# Reshaping a minibinder for a dinitrogenase cofactor biosynthesis protein

The surface this binder covers is mostly loops, with a few helix and strand residues, and mixes charged, polar and hydrophobic side chains. It belongs to a Bradyrhizobium dinitrogenase iron-molybdenum cofactor biosynthesis domain-containing protein, which the 76-residue minibinder meets with two helices. All structures and binding changes here come from computation, not measurement.

Target: MKIDSTTFGTITIDGKTYEHDVVVRLSGEIVKRKKKLSKKLHGTSHVLSEDEARFLFERGCDQVVIGSGQMGNVHLSPEAEAYFERKGCEVLLKPTPEAIQMFNRSRARRIGLFHVTC

Starting binder: GHGLSSEARRIYGLMLLDDLDDEYEEFMKLFKKIEKEAEENGDDDPEIREIIKKMAKDFRKELEEFMQRIFRELQQ

Computed backbone of the complex, before any changes:
Amino acid sequence: MKIDSTTFGTITIDGKTYEHDVVVRLSGEIVKRKKKLSKKLHGTSHVLSEDEARFLFERGCDQVVIGSGQMGNVHLSPEAEAYFERKGCEVLLKPTPEAIQMFNRSRARRIGLFHVTC
Amino acid sequence: GHGLSSEARRIYGLMLLDDLDDEYEEFMKLFKKIEKEAEENGDDDPEIREIIKKMAKDFRKELEEFMQRIFRELQQ
């Protein structure tokens, strides 16, 4: 599977264009991001909560690649950071245009979270 | 602007951007609904489809510019 491109508000994966934030599972399954898990706790989904980190994590995951949006505004809460550390999961956080390149190049068992707006 | 810390202004800005993301998603759902209804009614007019695509593209461009402006204003 390959992340083809991203523009403001969009991400194209295996020739399909999504017009919302997405999660790429270890299996390659594409699902809609559950932004409310972070918004409910922090007032914005730009601060990734521990609850959302738990939703993202899958057993056997070595890396989580996070596209922080076209302007790079998404960051992890301290609790989410600690969660991934406890799970031995490396966090790679970059603006979404860079993050999709990192995702495609990685040979690790990785999941992806991609914010497609600012 | 004085009185609010730079961190408080940053968080407020991210809350506003997140609310705009919610509106963006609703607008994109509307575009898809309009396209689906046209297809189901046998009225798959290429001219209408191009108008809808152009409206969505223009909306994304305008929204991006607005969000960037909000972010810049809150960083001052």

Each mutant makes one swap in the template, the best design so far, and is compared with it.

## K29D

Problem: What does reversing the charge at binder position 29, in helix 1, do?

Solution: Computed binding goes down. Lys29 sits near the like-charged target Lys32, yet aspartate forms no lasting contact in its place. The contacts do not explain the loss.

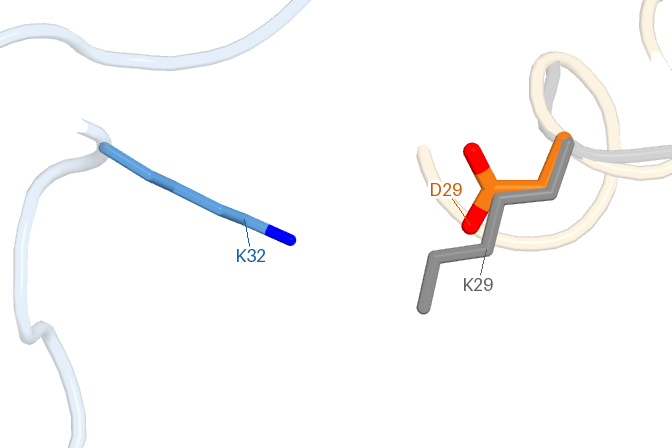
K29D near target Lys32, with the old side chain gray, the new one orange and target residues blue. The close-ups each come from a single predicted structure, whose polar contacts are dashed; the discussion ignores those that don't recur across predictions.

## D18Y

Problem: How does tyrosine fare in place of the binder's Asp18, in helix 1?

Solution: The mutant is a far poorer predicted binder. Aspartate forms salt bridges with target Lys35 and Lys39 and hydrogen bonds with Ser45. Tyrosine finds no stable partner, the binder shifts, and its Leu14 loses backbone hydrogen bonds to target Thr44 and His46. A bulky neutral ring probably cannot fit this polar site.

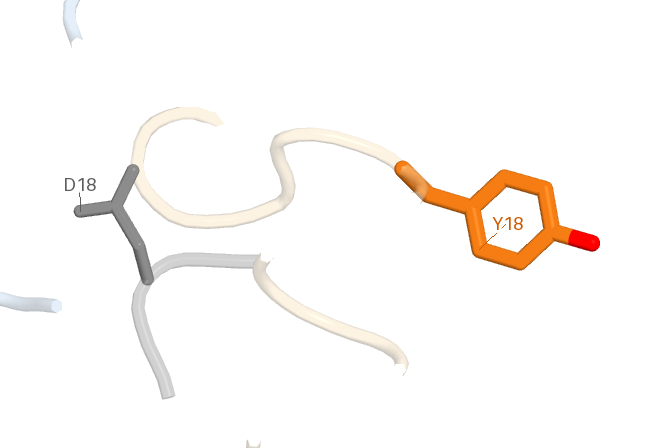
D18Y, with the old binder laid onto the new pose.

## E25Y

Problem: What follows when the binder's Glu25, also in helix 1, becomes tyrosine?

Solution: Computed binding drops sharply. The ring rests against target Gly9, His20 and Thr117, but glutamate's salt bridge to target Lys32 disappears, as do bridges from binder Asp18 and Asp21 to target Lys35. Added packing apparently cannot replace charge pairing.

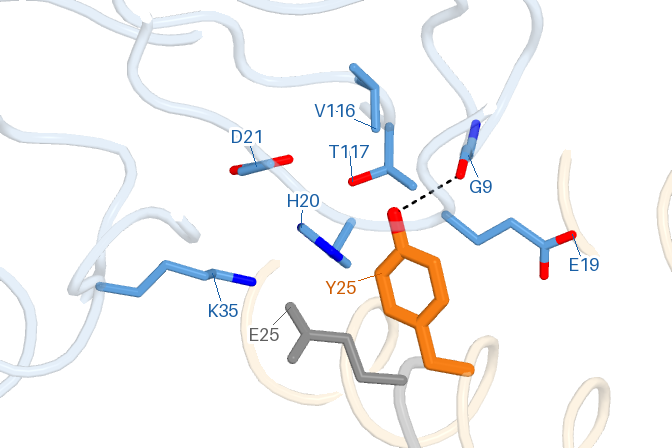
E25Y among target Gly9, His20, Lys35 and Thr117.

## D21E

Problem: What happens if the binder's Asp21, in helix 1, lengthens to glutamate?

Solution: Predicted binding falls a long way. Aspartate pairs with target Lys35 and hydrogen-bonds to Thr117. Glutamate gives up Lys35 and adds bonds to target His46, His115 and Cys118, while binder Tyr24 loses target Gly9. The extra length may unseat its neighbours.

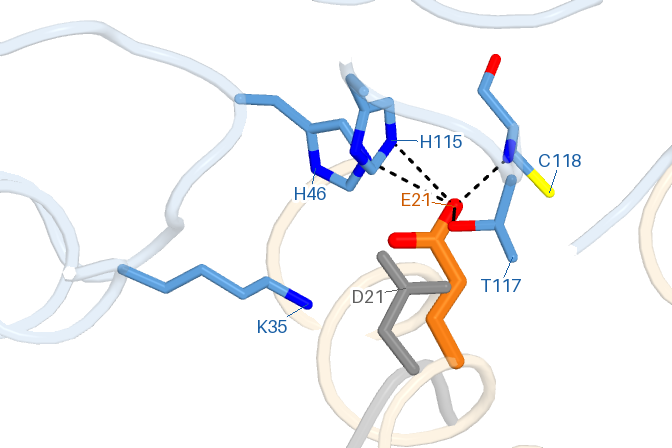
D21E with target Lys35, His46, His115, Thr117 and Cys118.

## L17H

Problem: How does histidine compare with the binder's Leu17, in helix 1?

Solution: It makes a much poorer predicted binder. Leucine lies against target Cys118, whereas the mutant cannot be placed reliably on the target. A polar ring may be unwelcome here, though no dependable contacts confirm this.

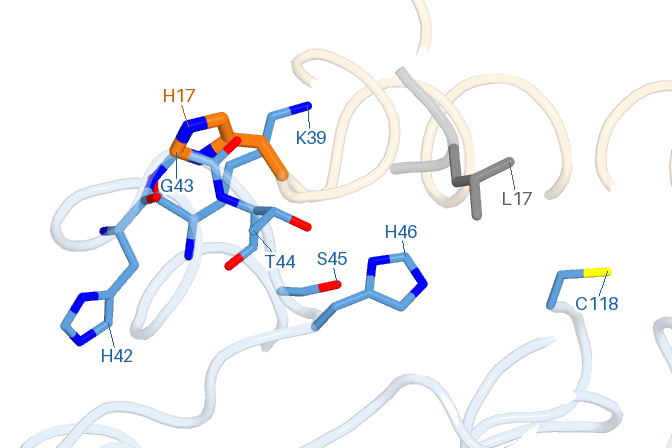
L17H laid onto the template's pose, near target Thr44, His46 and Cys118.

## E25Q

Problem: What if binder Glu25 becomes its neutral counterpart, glutamine?

Solution: Computed binding goes down steeply. Glutamine still touches target His20 and adds a hydrogen bond to the Glu19 backbone, but the salt bridge to target Lys32 is gone. Since size hardly changes, the missing charge is the likely cause.

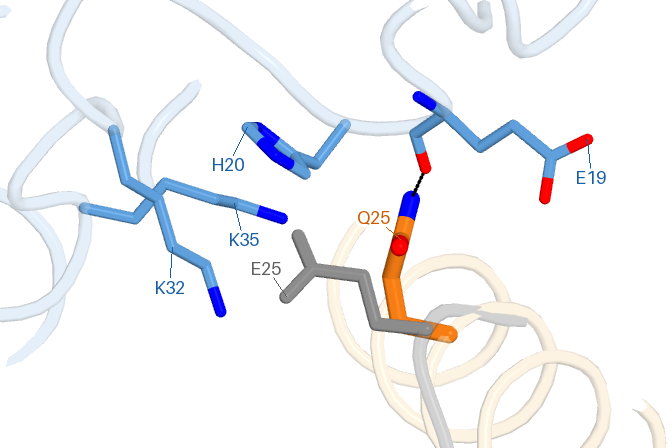
E25Q with target Glu19, His20, Lys32 and Lys35.

## E64I

Problem: What does isoleucine do in place of the binder's Glu64, in helix 2?

Solution: The result is a far poorer predicted binder. Both side chains touch target Phe8, but binder Asp18 and Asp21 lose their bridges to target Lys35. Isoleucine, branched close to the backbone, may alter how the helices sit.

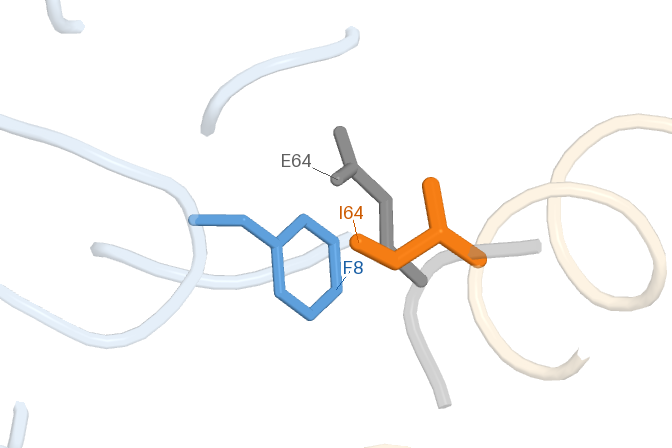
E64I beside target Phe8.

## A56K

Problem: How does the binder respond when Ala56, in helix 2, becomes lysine?

Solution: Computed binding goes up, and this mutant becomes the template. Alanine has no regular partner, while lysine reaches target Glu19, packing against it and forming a salt bridge. That pairing seems to outweigh the bridges that binder Asp18 and Asp22 lose to target Lys35.

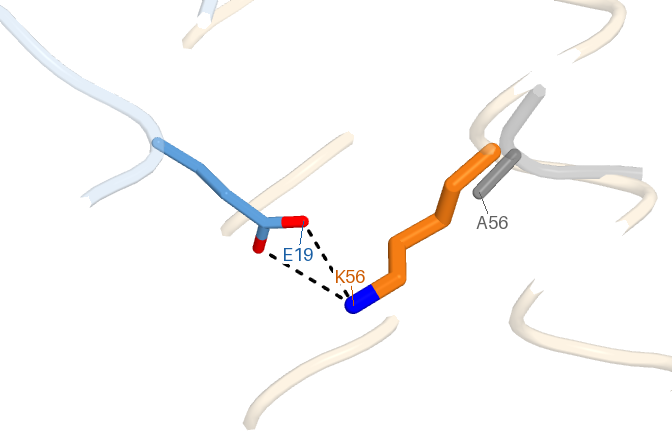
A56K beside target Glu19.

## D21S

Problem: What happens when binder Asp21 shrinks to serine?

Solution: The mutant is a better predicted binder and becomes the template, retaining A56K. Serine keeps the hydrogen bond to target Thr117 and gives up Lys35, which now pairs with binder Asp22. A small neutral group may relieve crowding among the acids of helix 1.

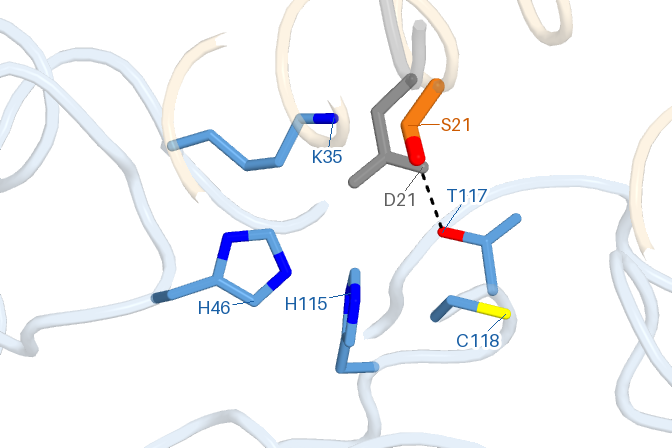
D21S with target Lys35, His46, His115, Thr117 and Cys118.

## D18E

Problem: How does glutamate compare with aspartate at binder position 18?

Solution: Computed binding is much lower. Glutamate preserves the links to target Lys39 and Ser45 and adds hydrogen bonds to Thr44 and His46. However, binder Leu14 loses its packing against those two residues and its backbone bond to His46. As with tyrosine, a larger side chain appears to disturb Leu14.

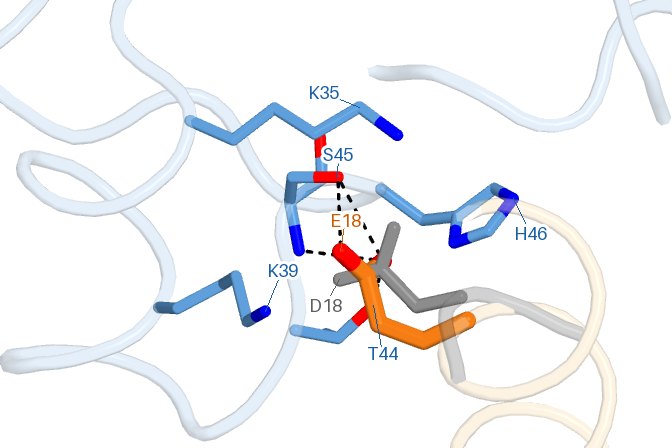
D18E with target Lys39, Thr44, Ser45 and His46.

## E64R

Problem: What does arginine bring to binder position 64?

Solution: Predicted binding goes down. Arginine lies against target Phe8 just as glutamate does, so the contacts leave the decline unexplained.

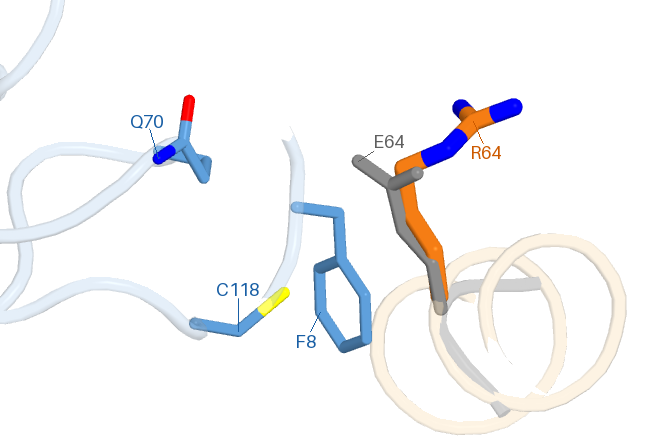
E64R with target Phe8, Gln70 and Cys118.

## M67P

Problem: What if proline replaces the binder's Met67, in helix 2?

Solution: This is a far poorer predicted binder. Methionine spans target Phe8 and Cys118, but proline reaches only Cys118, and binder Arg60 also lets go of Phe8. Lacking a backbone NH, proline probably distorts the helix too.

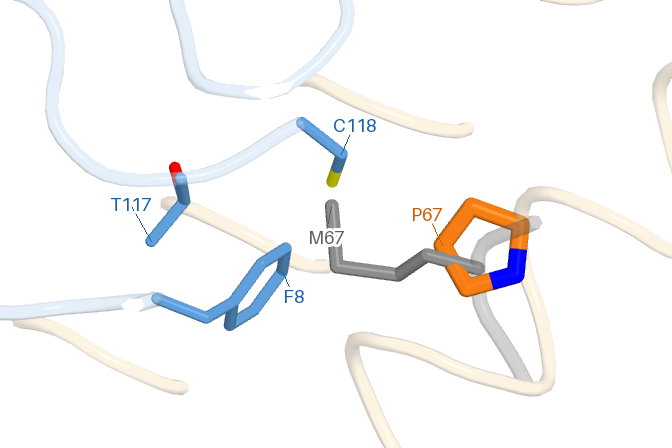
M67P with target Phe8, Thr117 and Cys118.

## K56F

Problem: How does phenylalanine fare in place of binder Lys56?

Solution: Computed binding falls sharply. The salt bridge to target Glu19 vanishes, and the ring makes no consistent contact. Binder Tyr24 also loses its bond to target Gly9. Lysine's advantage therefore seems to come from charge and reach rather than bulk.

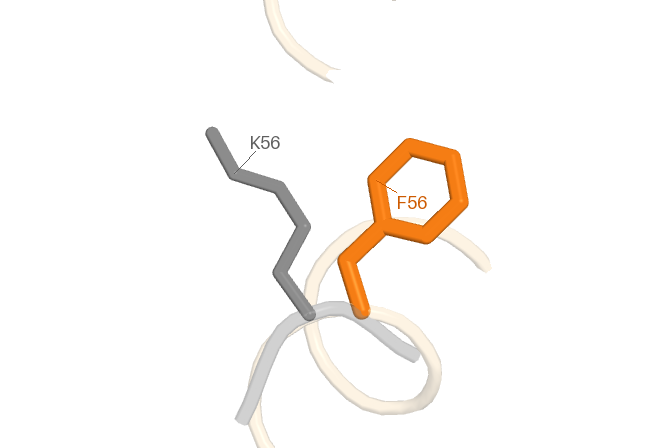
K56F, with the old binder laid onto the new pose.

## L17F

Problem: What follows from swapping binder Leu17 for phenylalanine?

Solution: Predicted binding is about the same, and the template keeps leucine. Either residue rests on target Cys118. Set beside histidine, this suggests that hydrophobic character matters more here than exact shape.

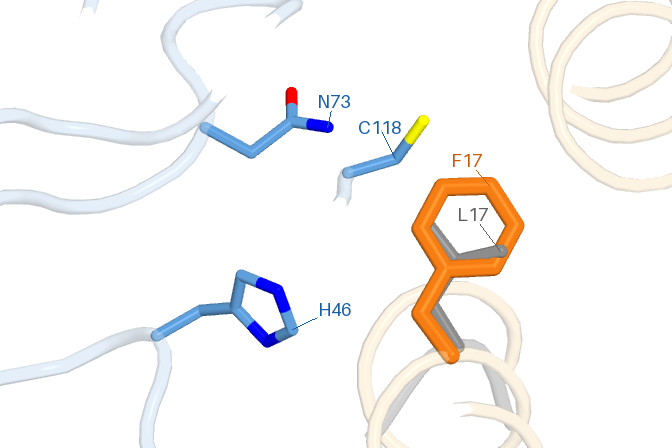
L17F with target His46, Asn73 and Cys118.

## E25D

Problem: What happens when binder Glu25 shortens to aspartate?

Solution: The mutant is a poorer predicted binder. In this template, glutamate touches target His20 and bridges Lys32 and Lys35, while aspartate holds only Lys35. All three swaps here lose target Lys32, suggesting that both charge and length count.

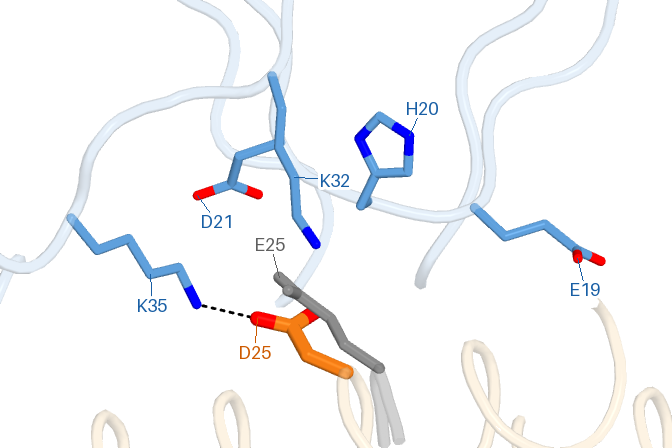
E25D with target His20, Asp21, Lys32 and Lys35.

## M15Q

Problem: How does glutamine compare with the binder's Met15, in helix 1?

Solution: Computed binding holds roughly level, so methionine stays. It only grazes target Gly43 and Thr44, whereas glutamine hydrogen-bonds to the Gly43 backbone. That bond may simply replace one with water.

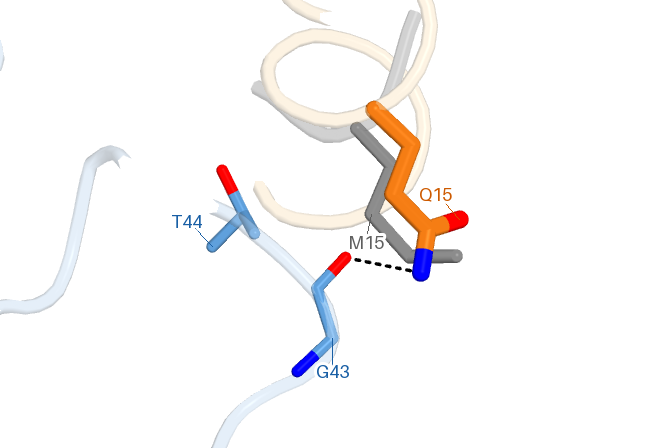
M15Q with target Gly43 and Thr44.

## F71Q

Problem: What if the binder's Phe71, in helix 2, becomes glutamine?

Solution: Predicted binding is essentially unchanged, and the swap is not kept. In the template the ring just brushes target Asn73. Glutamine hydrogen-bonds to it and touches target Met71, but this edge seems to contribute little either way.

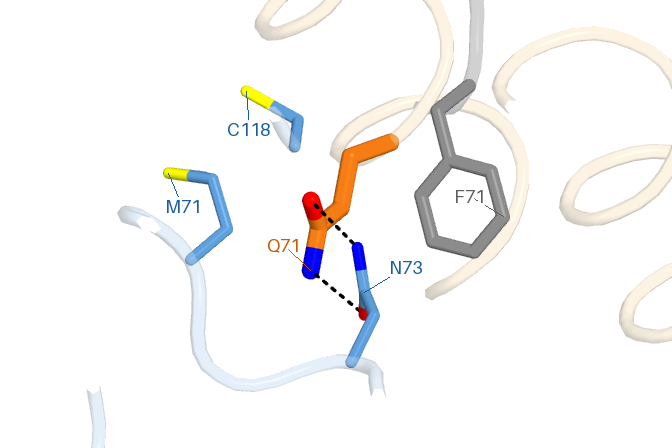
F71Q with target Met71, Asn73 and Cys118.

## R60M

Problem: What does methionine do in place of the binder's Arg60, in helix 2?

Solution: Computed binding goes down heavily. Arginine lies across target Phe8 and Thr10 and forms a salt bridge with Glu19. Methionine maintains none of these contacts, so the charged tip probably anchors the whole side chain.

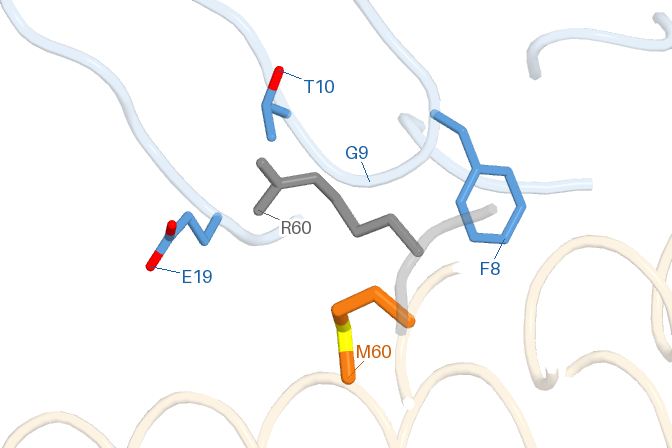
R60M with target Phe8, Gly9, Thr10 and Glu19.

## S21T

Problem: How does threonine compare with binder Ser21?

Solution: The two are comparable predicted binders, and serine stays. Threonine keeps the hydrogen bond to target Thr117 and adds packing against it. The site apparently has room for an extra methyl group but gains little from it.

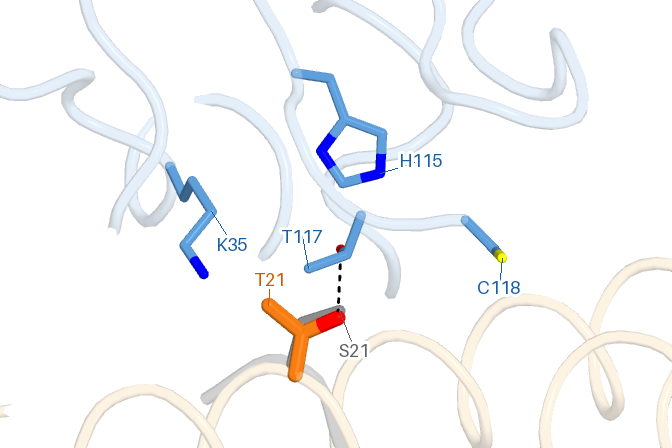
S21T with target Lys35, His115, Thr117 and Cys118.

## D21S/A56K

The best design overall carries D21S/A56K. It is a better predicted binder than the start, with a confidently modelled interface.

Final binder: GHGLSSEARRIYGLMLLDDLSDEYEEFMKLFKKIEKEAEENGDDDPEIREIIKKMKKDFRKELEEFMQRIFRELQQ

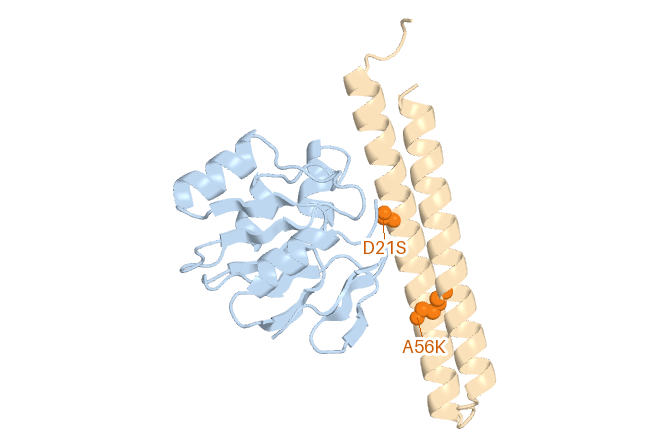
The whole complex, target pale blue and binder pale orange, with the D21S/A56K side chains as orange spheres.

## What this target wants

The predictions favor acids on helix 1 facing the target's lysines, and bases on helix 2 facing its Glu19. On the binder, that means a short aspartate at 18, a longer glutamate at 25, lysine at 56 and arginine at 60. Position 21 does best with a small hydroxyl side chain bonded to target Thr117.

They also favor hydrophobic cover for target Cys118 and Phe8, supplied by leucine or phenylalanine at binder position 17 and methionine at 67. Binder Leu14 and Tyr24 are never swapped, but their contacts weaken in several poorer mutants and seem worth protecting. Binder Lys29 and Glu64 outperform the alternatives tried, for unclear reasons, while positions 15 and 71 tolerate glutamine.

The changes to avoid are enlarging the acids at 18 or 21, shortening the one at 25, removing the charge at 25, 56 or 60, and placing histidine at 17 or proline at 67.